Client: My target is an XRE family transcriptional regulator from Pseudomonadota: MGEAMSDGKMVPPPEQVKATREAIQIVLGLKITAAQDWCAAALHTSRRSFQQWETGDRSMHPAFFELLKIKVALIEHT

My starting binder is this nanobody: QVQLQESGGGLVQAGGSLRLSCAASGSLDARNFVGWYRQAPGKQRELVAVILSKKPNQADSVKGRFTISRDNAKNTVYLQMDSLRPEDTAVYYCNAEGWGDGYLDYWGQGTQVTVSS

Predicted structure:
């Protein structure tokens, strides 16, 4: 369900943020909180902030989501 | 705009195999995240396999039995399911996410897989 815009770009729905973290769990073999820590570190933010984006308690700025996707894609360059 | 259509589900005996296909009606960027989810009655939807870019990855619950693959030339994603078990019974959904600005989330209608003991 497409939601709000921020600076003319779509705000990622919380379920897409969660889906990306779930994919990290599978790719890197991490449990939930370790994967949240990985994502938070990739974005130079806290686990708490990332968790809030996952639940929808706070909106994730699209720039953070774009950076996350870029860094996830880089995993496969090993 | 992309539409996804799953096929290949059905009834199979335990120990058997099925290959699910997910055809995209529009163009998928080769960099789209693609995945297979499943949902059994009374359970939450579970991600079972994903390709973030090129490398297939499978969840621990299906590792060694399921393999996701992607054929960019045919605009199709596959899930090869081997050594099927009754607990694999579920509706299987393919999913694709966009890359870049305006990430889009595309889902198929689902295909039923039933594994009899």
């Amino acid at each position: 369900m497409g939601e709000a815009m921020s600076d003319g770009k779509m705000v990622p729905p919380p379920e897409q943020v969660k889906a990306t973290r779930e994919a990290i769990q599978i790719v890197l073999g991490l449990k939930i909180t370790a994967a949240q820590d990985w994502c938070a570190a990739a974005l130079h933010t806290s686990r708490r902030s990332f968790q809030q984006w996952e639940t929808g308690d706070r909106s994730m700025h699209p720039a953070f989501f774009e950076l996350l996707k870029i860094k996830v894609a880089l995993i496969e360059h090993t | 705009q992309v539409q996804l259509q799953e096929s290949g589900g059905g009834l199979v005996q335990a120990g058997g195999s099925l290959r699910l296909s997910c055809a995209a009606s529009g163009s998928l960027d080769a960099r789209n995240f693609v995945g297979w989810y499943r949902q059994a009655p009374g359970k939450q939807r579970e991600l079972v396999a994903v390709i973030l870019s090129k490398k297939p990855n499978q969840a621990d619950s299906v590792k060694g039995r399921f393999t996701i693959s992607r054929d960019n030339a045919k605009n199709t994603v596959y899930l090869q399911m081997d050594s099927l078990r009754p607990e694999d019974t579920a509706v299987y959904y393919c999913n694709a996410e966009g890359w870049g600005d305006g990430y889009l989330d595309y889902w198929g209608q689902g295909t039923q897989v039933t594994v009899s003991s």

Where does it sit?

Consultant: Against a mostly helical surface that includes the target's hydrophobic A23, I26, V27 and V72 and its charged K69 and E76. Numbering is sequential along each chain, not an antibody scheme. Every structure and outcome here is computed, with no lab measurement behind it.

Client: I'm planning V50->M and W99->V. In the binder's CDR2, V50 rests on target A23 and I26; in CDR3, W99 meets target I70. What happens to binding?

Consultant: Predicted binding decreases, so the starting design remains the baseline. The mutant has no reliable pose, leaving no contacts to show which mutation is responsible.

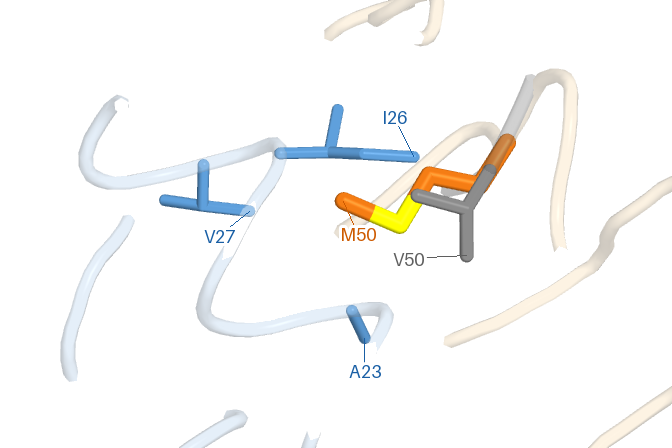
V50->M, with the old side chain gray, the new one orange, and target A23, I26 and V27 blue. Dashes in these pictures mark polar contacts in a single prediction; the text counts only contacts that most of the models share.

Client: Is N57->G neutral? That CDR2 asparagine lies against target V27.

Consultant: Yes, it's predicted to be about neutral, and the baseline stays. Glycine only grazes target I26, but the pose shifts and binder L52 and K55 reach target I75 and V27, respectively, which may compensate.

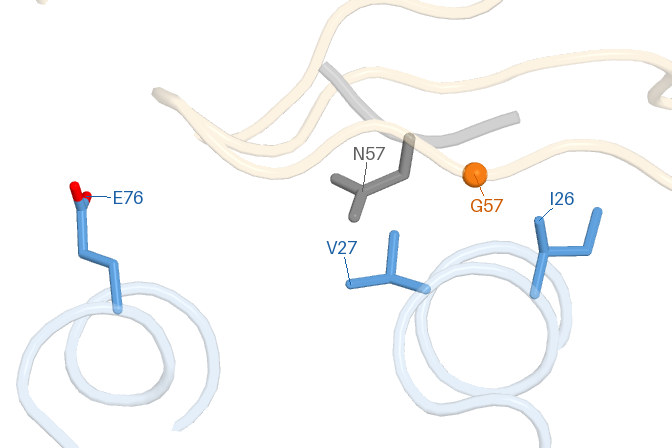
N57->G beside target I26, V27 and E76.

Client: Do K54->I and Y103->I hold the target more firmly? K54 in CDR2 makes a backbone hydrogen bond to target E76, and Y103 in CDR3 touches target F65, E66 and K69.

Consultant: No, about as firmly in the prediction, so neither is kept. I54 retains the bond, which needs no particular side chain. I103 has no steady partner, though new contacts with target A73 and I75 elsewhere may offset that.

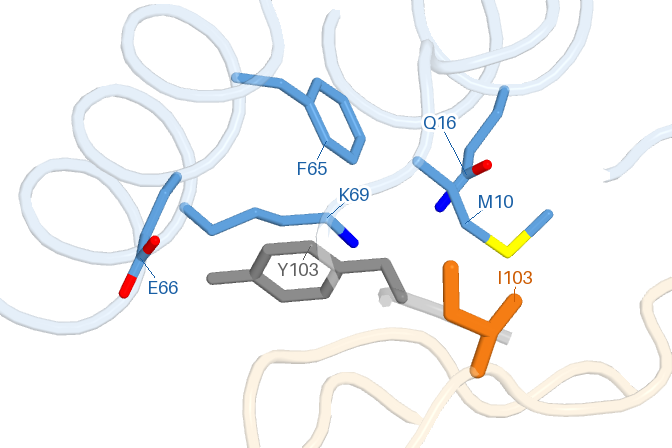
Y103->I with target F65, E66 and K69.

Client: Does a mutant with L52->R and D101->K gain or lose affinity? L52 in CDR2 nestles against target V27, V72 and E76, while D101 in CDR3 brushes target K9.

Consultant: It loses predicted affinity. R52 forms a salt bridge with target E76 and a hydrogen bond to the V72 backbone, and K101 grazes target M10. However, binder K54 and K55 lose their backbone bonds to E76, possibly a greater cost than the salt bridge repays.

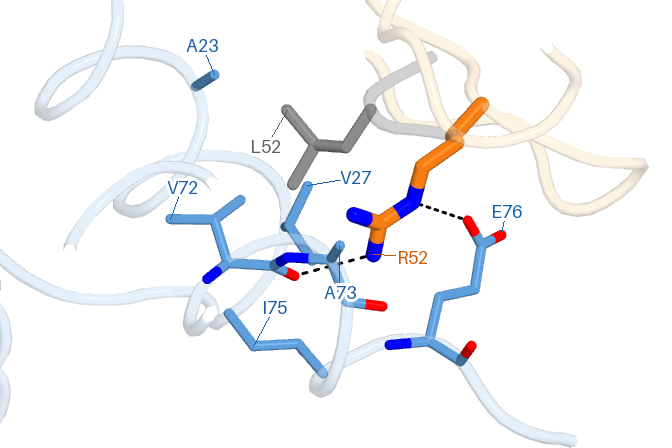
L52->R among target V27, V72, A73 and E76.

Client: Do V50->L and N57->D damage binding? The original residues cover target A23, I26 and V27.

Consultant: They do; predicted binding suffers badly, and no dependable pose emerges. Leucine may crowd the helix, or aspartate may put charge against a hydrophobic patch, but I can't separate the two.

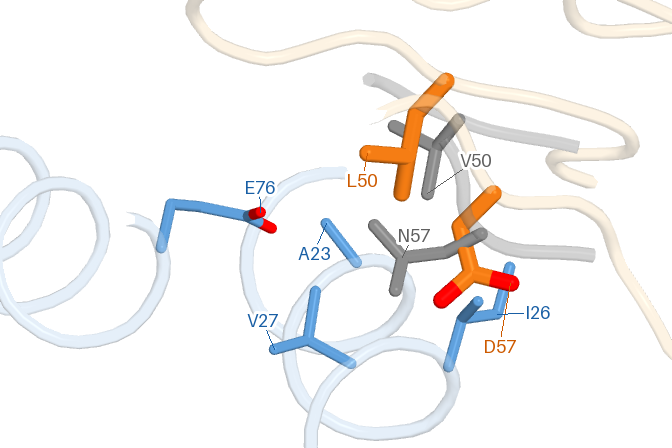
V50->L and N57->D with target A23, I26 and V27.

Client: What would you anticipate from L52->Y alone, replacing the leucine against target V27, V72 and E76?

Consultant: A large predicted decline. The mutant can't be placed with confidence; perhaps a rigid aromatic ring fits poorly where the leucine sits.

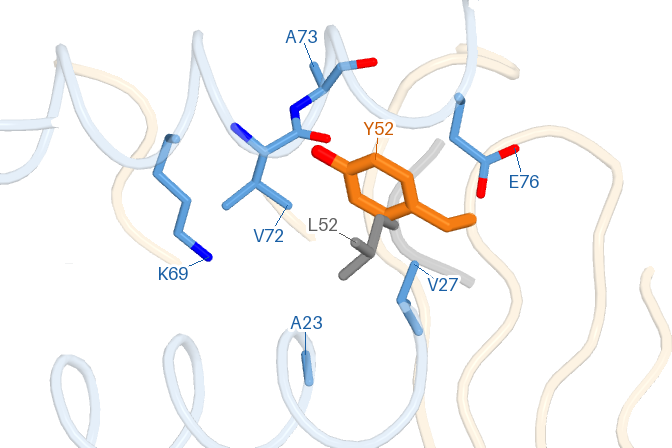
L52->Y near target V27, V72 and E76.

Client: Suppose I pair L52->Y with L104->T, changing a CDR3 leucine that touches target M10. What happens?

Consultant: Predicted binding falls far below the baseline, again without a trustworthy pose. The tyrosine does that on its own, so this says little about threonine.

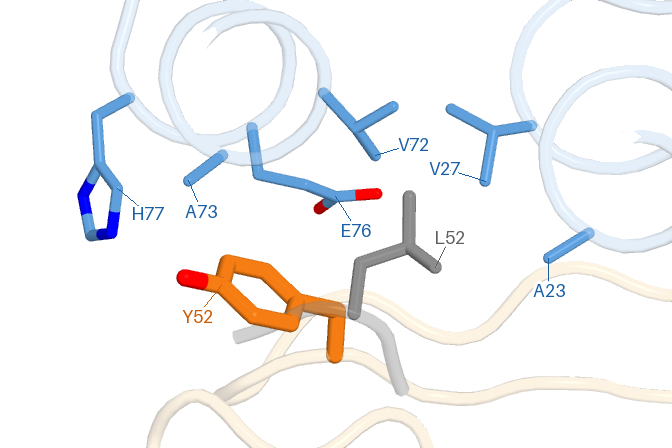
L52->Y with target V27, V72, E76 and H77.

Client: Are G100->S and D101->W neutral together? In CDR3, G100 has no steady partner and D101 just skims target K9.

Consultant: No, they're predicted to be beneficial, and this mutant becomes the baseline. S100 still has no steady partner, and W101 only grazes target E66. Binder F33 gains target T20 while other contacts lapse, so the contacts don't explain the gain.

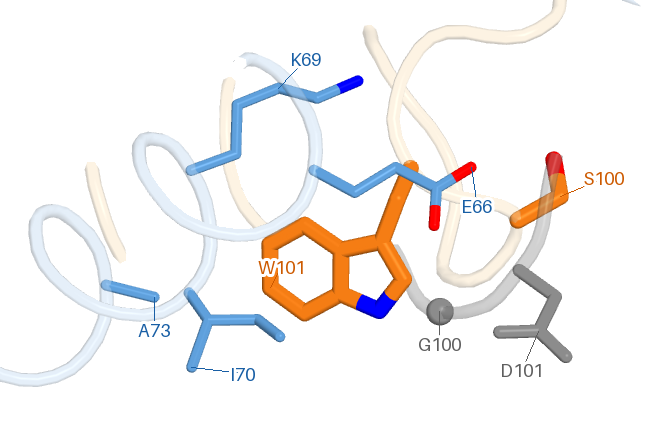
G100->S and D101->W near target E66, K69 and I70, with the old binder laid onto the new pose.

Client: Does D105->N leave the target more firmly bound? This CDR3 aspartate now hardly reaches target P13.

Consultant: No, the modelled grip is much the same, and the baseline stands. N105 packs against target Q16 and hydrogen-bonds to it, but such a bond may do little more than replace one with water.

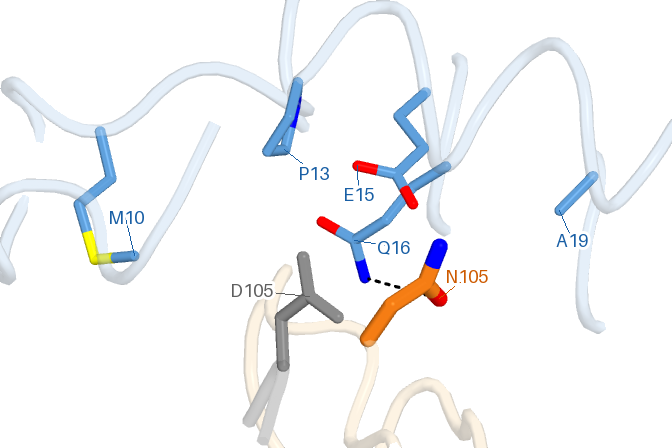
D105->N beside target P13, E15 and Q16.

Client: Does combining V50->L with Y103->L gain or lose affinity? Here V50 contacts target A23, and Y103 lightly touches target M10 and K69.

Consultant: It loses a great deal of predicted affinity. L50 meets target A23 and V27, and L103 meets target E3 and P13, which doesn't obviously explain the loss. I suspect position 50, since an earlier mutant tolerates losing Y103, but neither mutation is isolated.

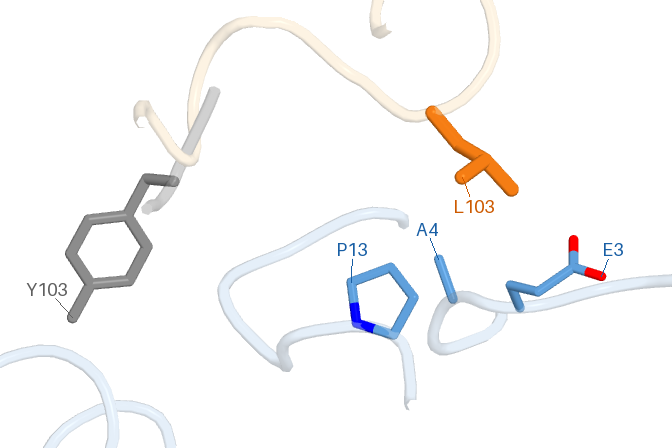
Y103->L with target E3, A4 and P13, the old binder overlaid on the new pose.

Client: Does E97->D damage binding? E97 in CDR3 has a salt bridge with target K69 and a hydrogen bond to target Q16.

Consultant: It doesn't; predicted binding is stable, and the baseline is unchanged. The shorter aspartate scarcely reaches target T20 and K69. The salt bridge may be dispensable, or new contacts with target I26 and E76 may cover for it.

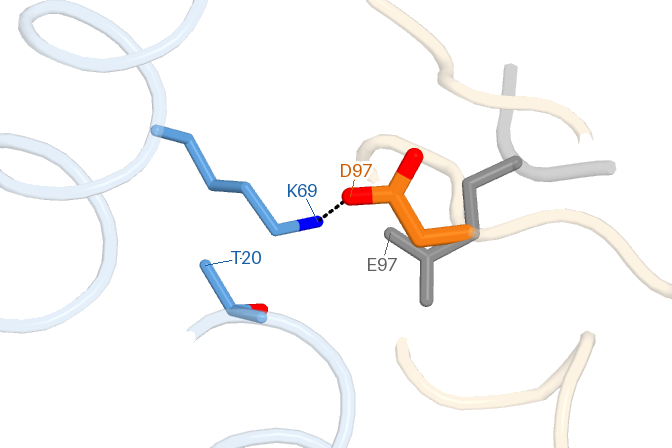
E97->D with target T20 and K69, the old binder superimposed on the new pose.

Client: What would you anticipate from S53->E with E97->Q? S53 in CDR2 bonds through its backbone to target E76, and E97 still engages target Q16 and K69.

Consultant: A predicted improvement, so both join the baseline. E53 keeps the backbone bond and adds a hydrogen bond to target H77, despite the like charge of E76 nearby. Q97 hydrogen-bonds to target K69 in place of the salt bridge, and binder R45 pairs with target E22. Either mutation could be responsible.

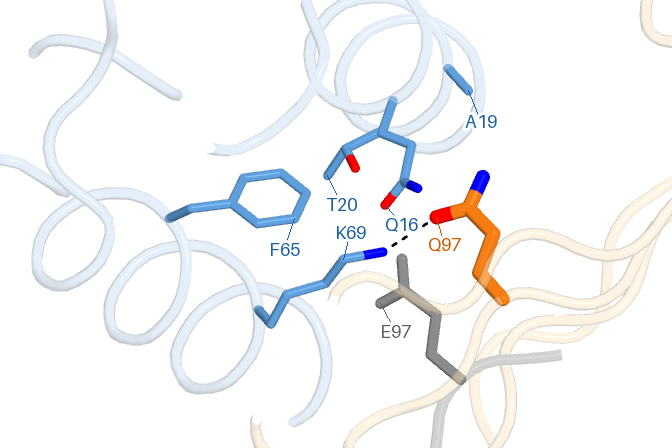
E97->Q among target Q16, T20, F65 and K69.

Client: I'm planning F33->I and V50->Y. F33 in CDR1 now leans on target K69 and V72, and V50 on target I26. What happens?

Consultant: Predicted binding decreases sharply, with no credible pose. This fits the idea of limited room at position 50, although losing the F33 ring could matter too.

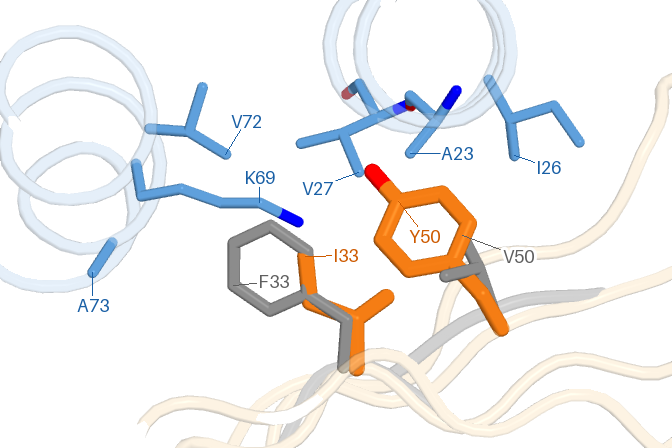
F33->I and V50->Y near target I26, K69 and V72, with the mutant laid onto the earlier design's pose.

Client: Is L52->W neutral? In this baseline the leucine sits against target V27 and V72.

Consultant: No, it's predicted to be detrimental. Tryptophan keeps both partners and adds target I75 and H77, but binder E53 and K54 lose their backbone bonds to target E76. As with arginine, the larger side chain may push the loop out of position.

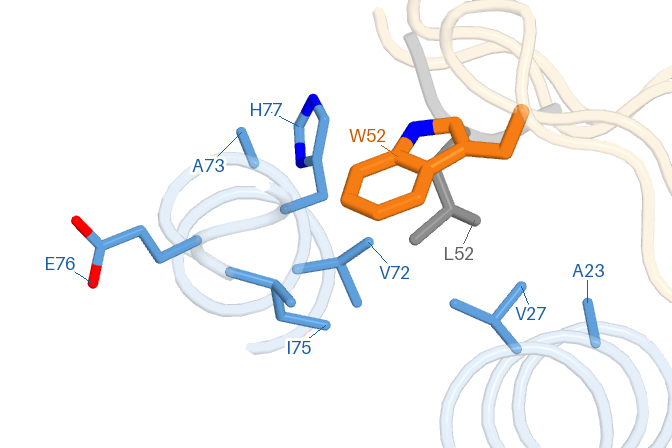
L52->W with target V27, V72, I75 and H77.

Client: Do E53->G and W101->G give a firmer hold? E53 bonds to target E76 and H77, while W101 has no lasting contact.

Consultant: No, the predicted hold is far weaker. G53 loses steady contact, G101 only brushes target Q16, F65 and K69, and binder K54 and K55 lose their backbone bonds to target E76. Glycine may make CDR2 too flexible, though the CDR3 mutation could contribute.

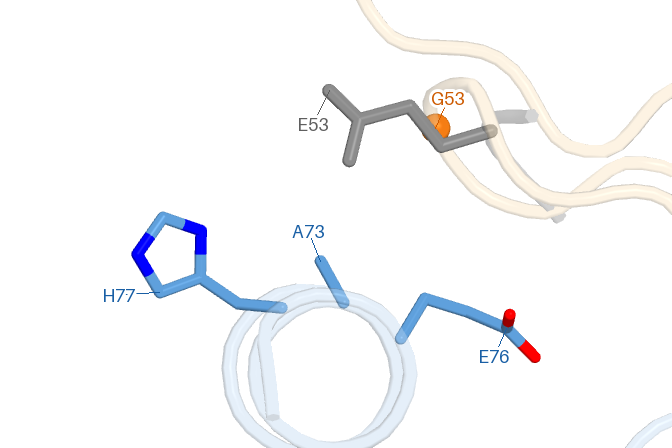
E53->G beside target A73, E76 and H77.

Client: Does D105->I gain or lose affinity? The aspartate currently rests against target Q16.

Consultant: It gains predicted affinity and joins the baseline. I105 lies against target E15. The binder's framework residues Y37 and W107 gain hydrogen bonds to target E22 and E15, respectively, and W99 reaches target V72, although Q97 loses its bond to target K69. Removing a negative charge near E15 may help, but asparagine's neutral result on an earlier baseline suggests that nonpolar packing matters too.

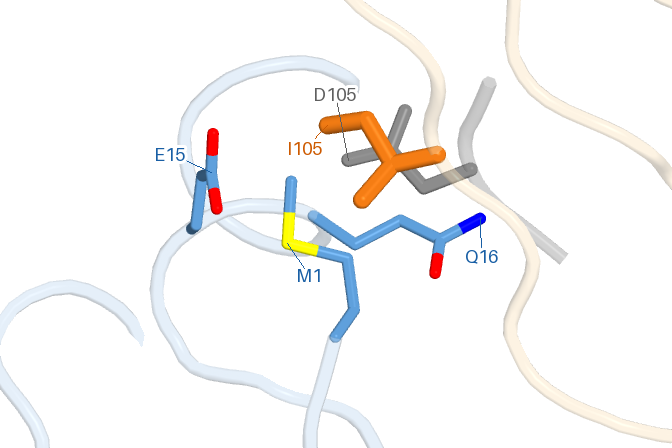
D105->I with target M1, E15 and Q16.

Client: Which design comes out best overall?

Consultant: The one carrying S53->E, E97->Q, G100->S, D101->W and D105->I. Its predicted binding is far better than the starting design's, with moderate confidence in the interface. Its sequence is: QVQLQESGGGLVQAGGSLRLSCAASGSLDARNFVGWYRQAPGKQRELVAVILEKKPNQADSVKGRFTISRDNAKNTVYLQMDSLRPEDTAVYYCNAQGWSWGYLIYWGQGTQVTVSS

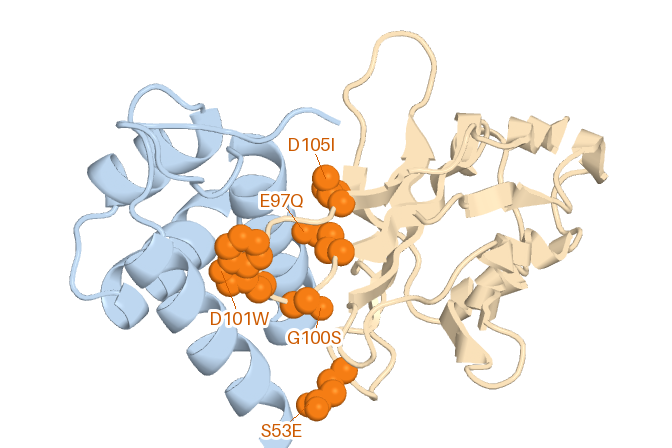
The whole final complex, with the target pale blue, the binder pale orange, and side chains that differ from the start as orange spheres.

Client: So what does this target want from a binder?

Consultant: The predictions favor hydrophobic cover over target A23, I26, V27 and V72, supplied by binder F33, L47, V50, L52 and A59. Beside that, they favor a CDR2 backbone at positions 53 to 55 that hydrogen-bonds to target E76.

In CDR3, aromatic W99 covers target K69 and V72, and Y103 covers target M10 through P13 and F65, though neither is shown to be essential. Isoleucine is favored at 105, alongside framework hydrogen bonds to target E15 and E22. Binder E53 with Q97, and S100 with W101, are supported only as pairs.

The predictions argue against aromatic residues at 52, and probably arginine there. They also caution against enlarging V50 or placing glycine at 53, although that evidence comes only from double mutants. Above all, they don't favor extra contacts at position 52 that cost the backbone bonds to target E76.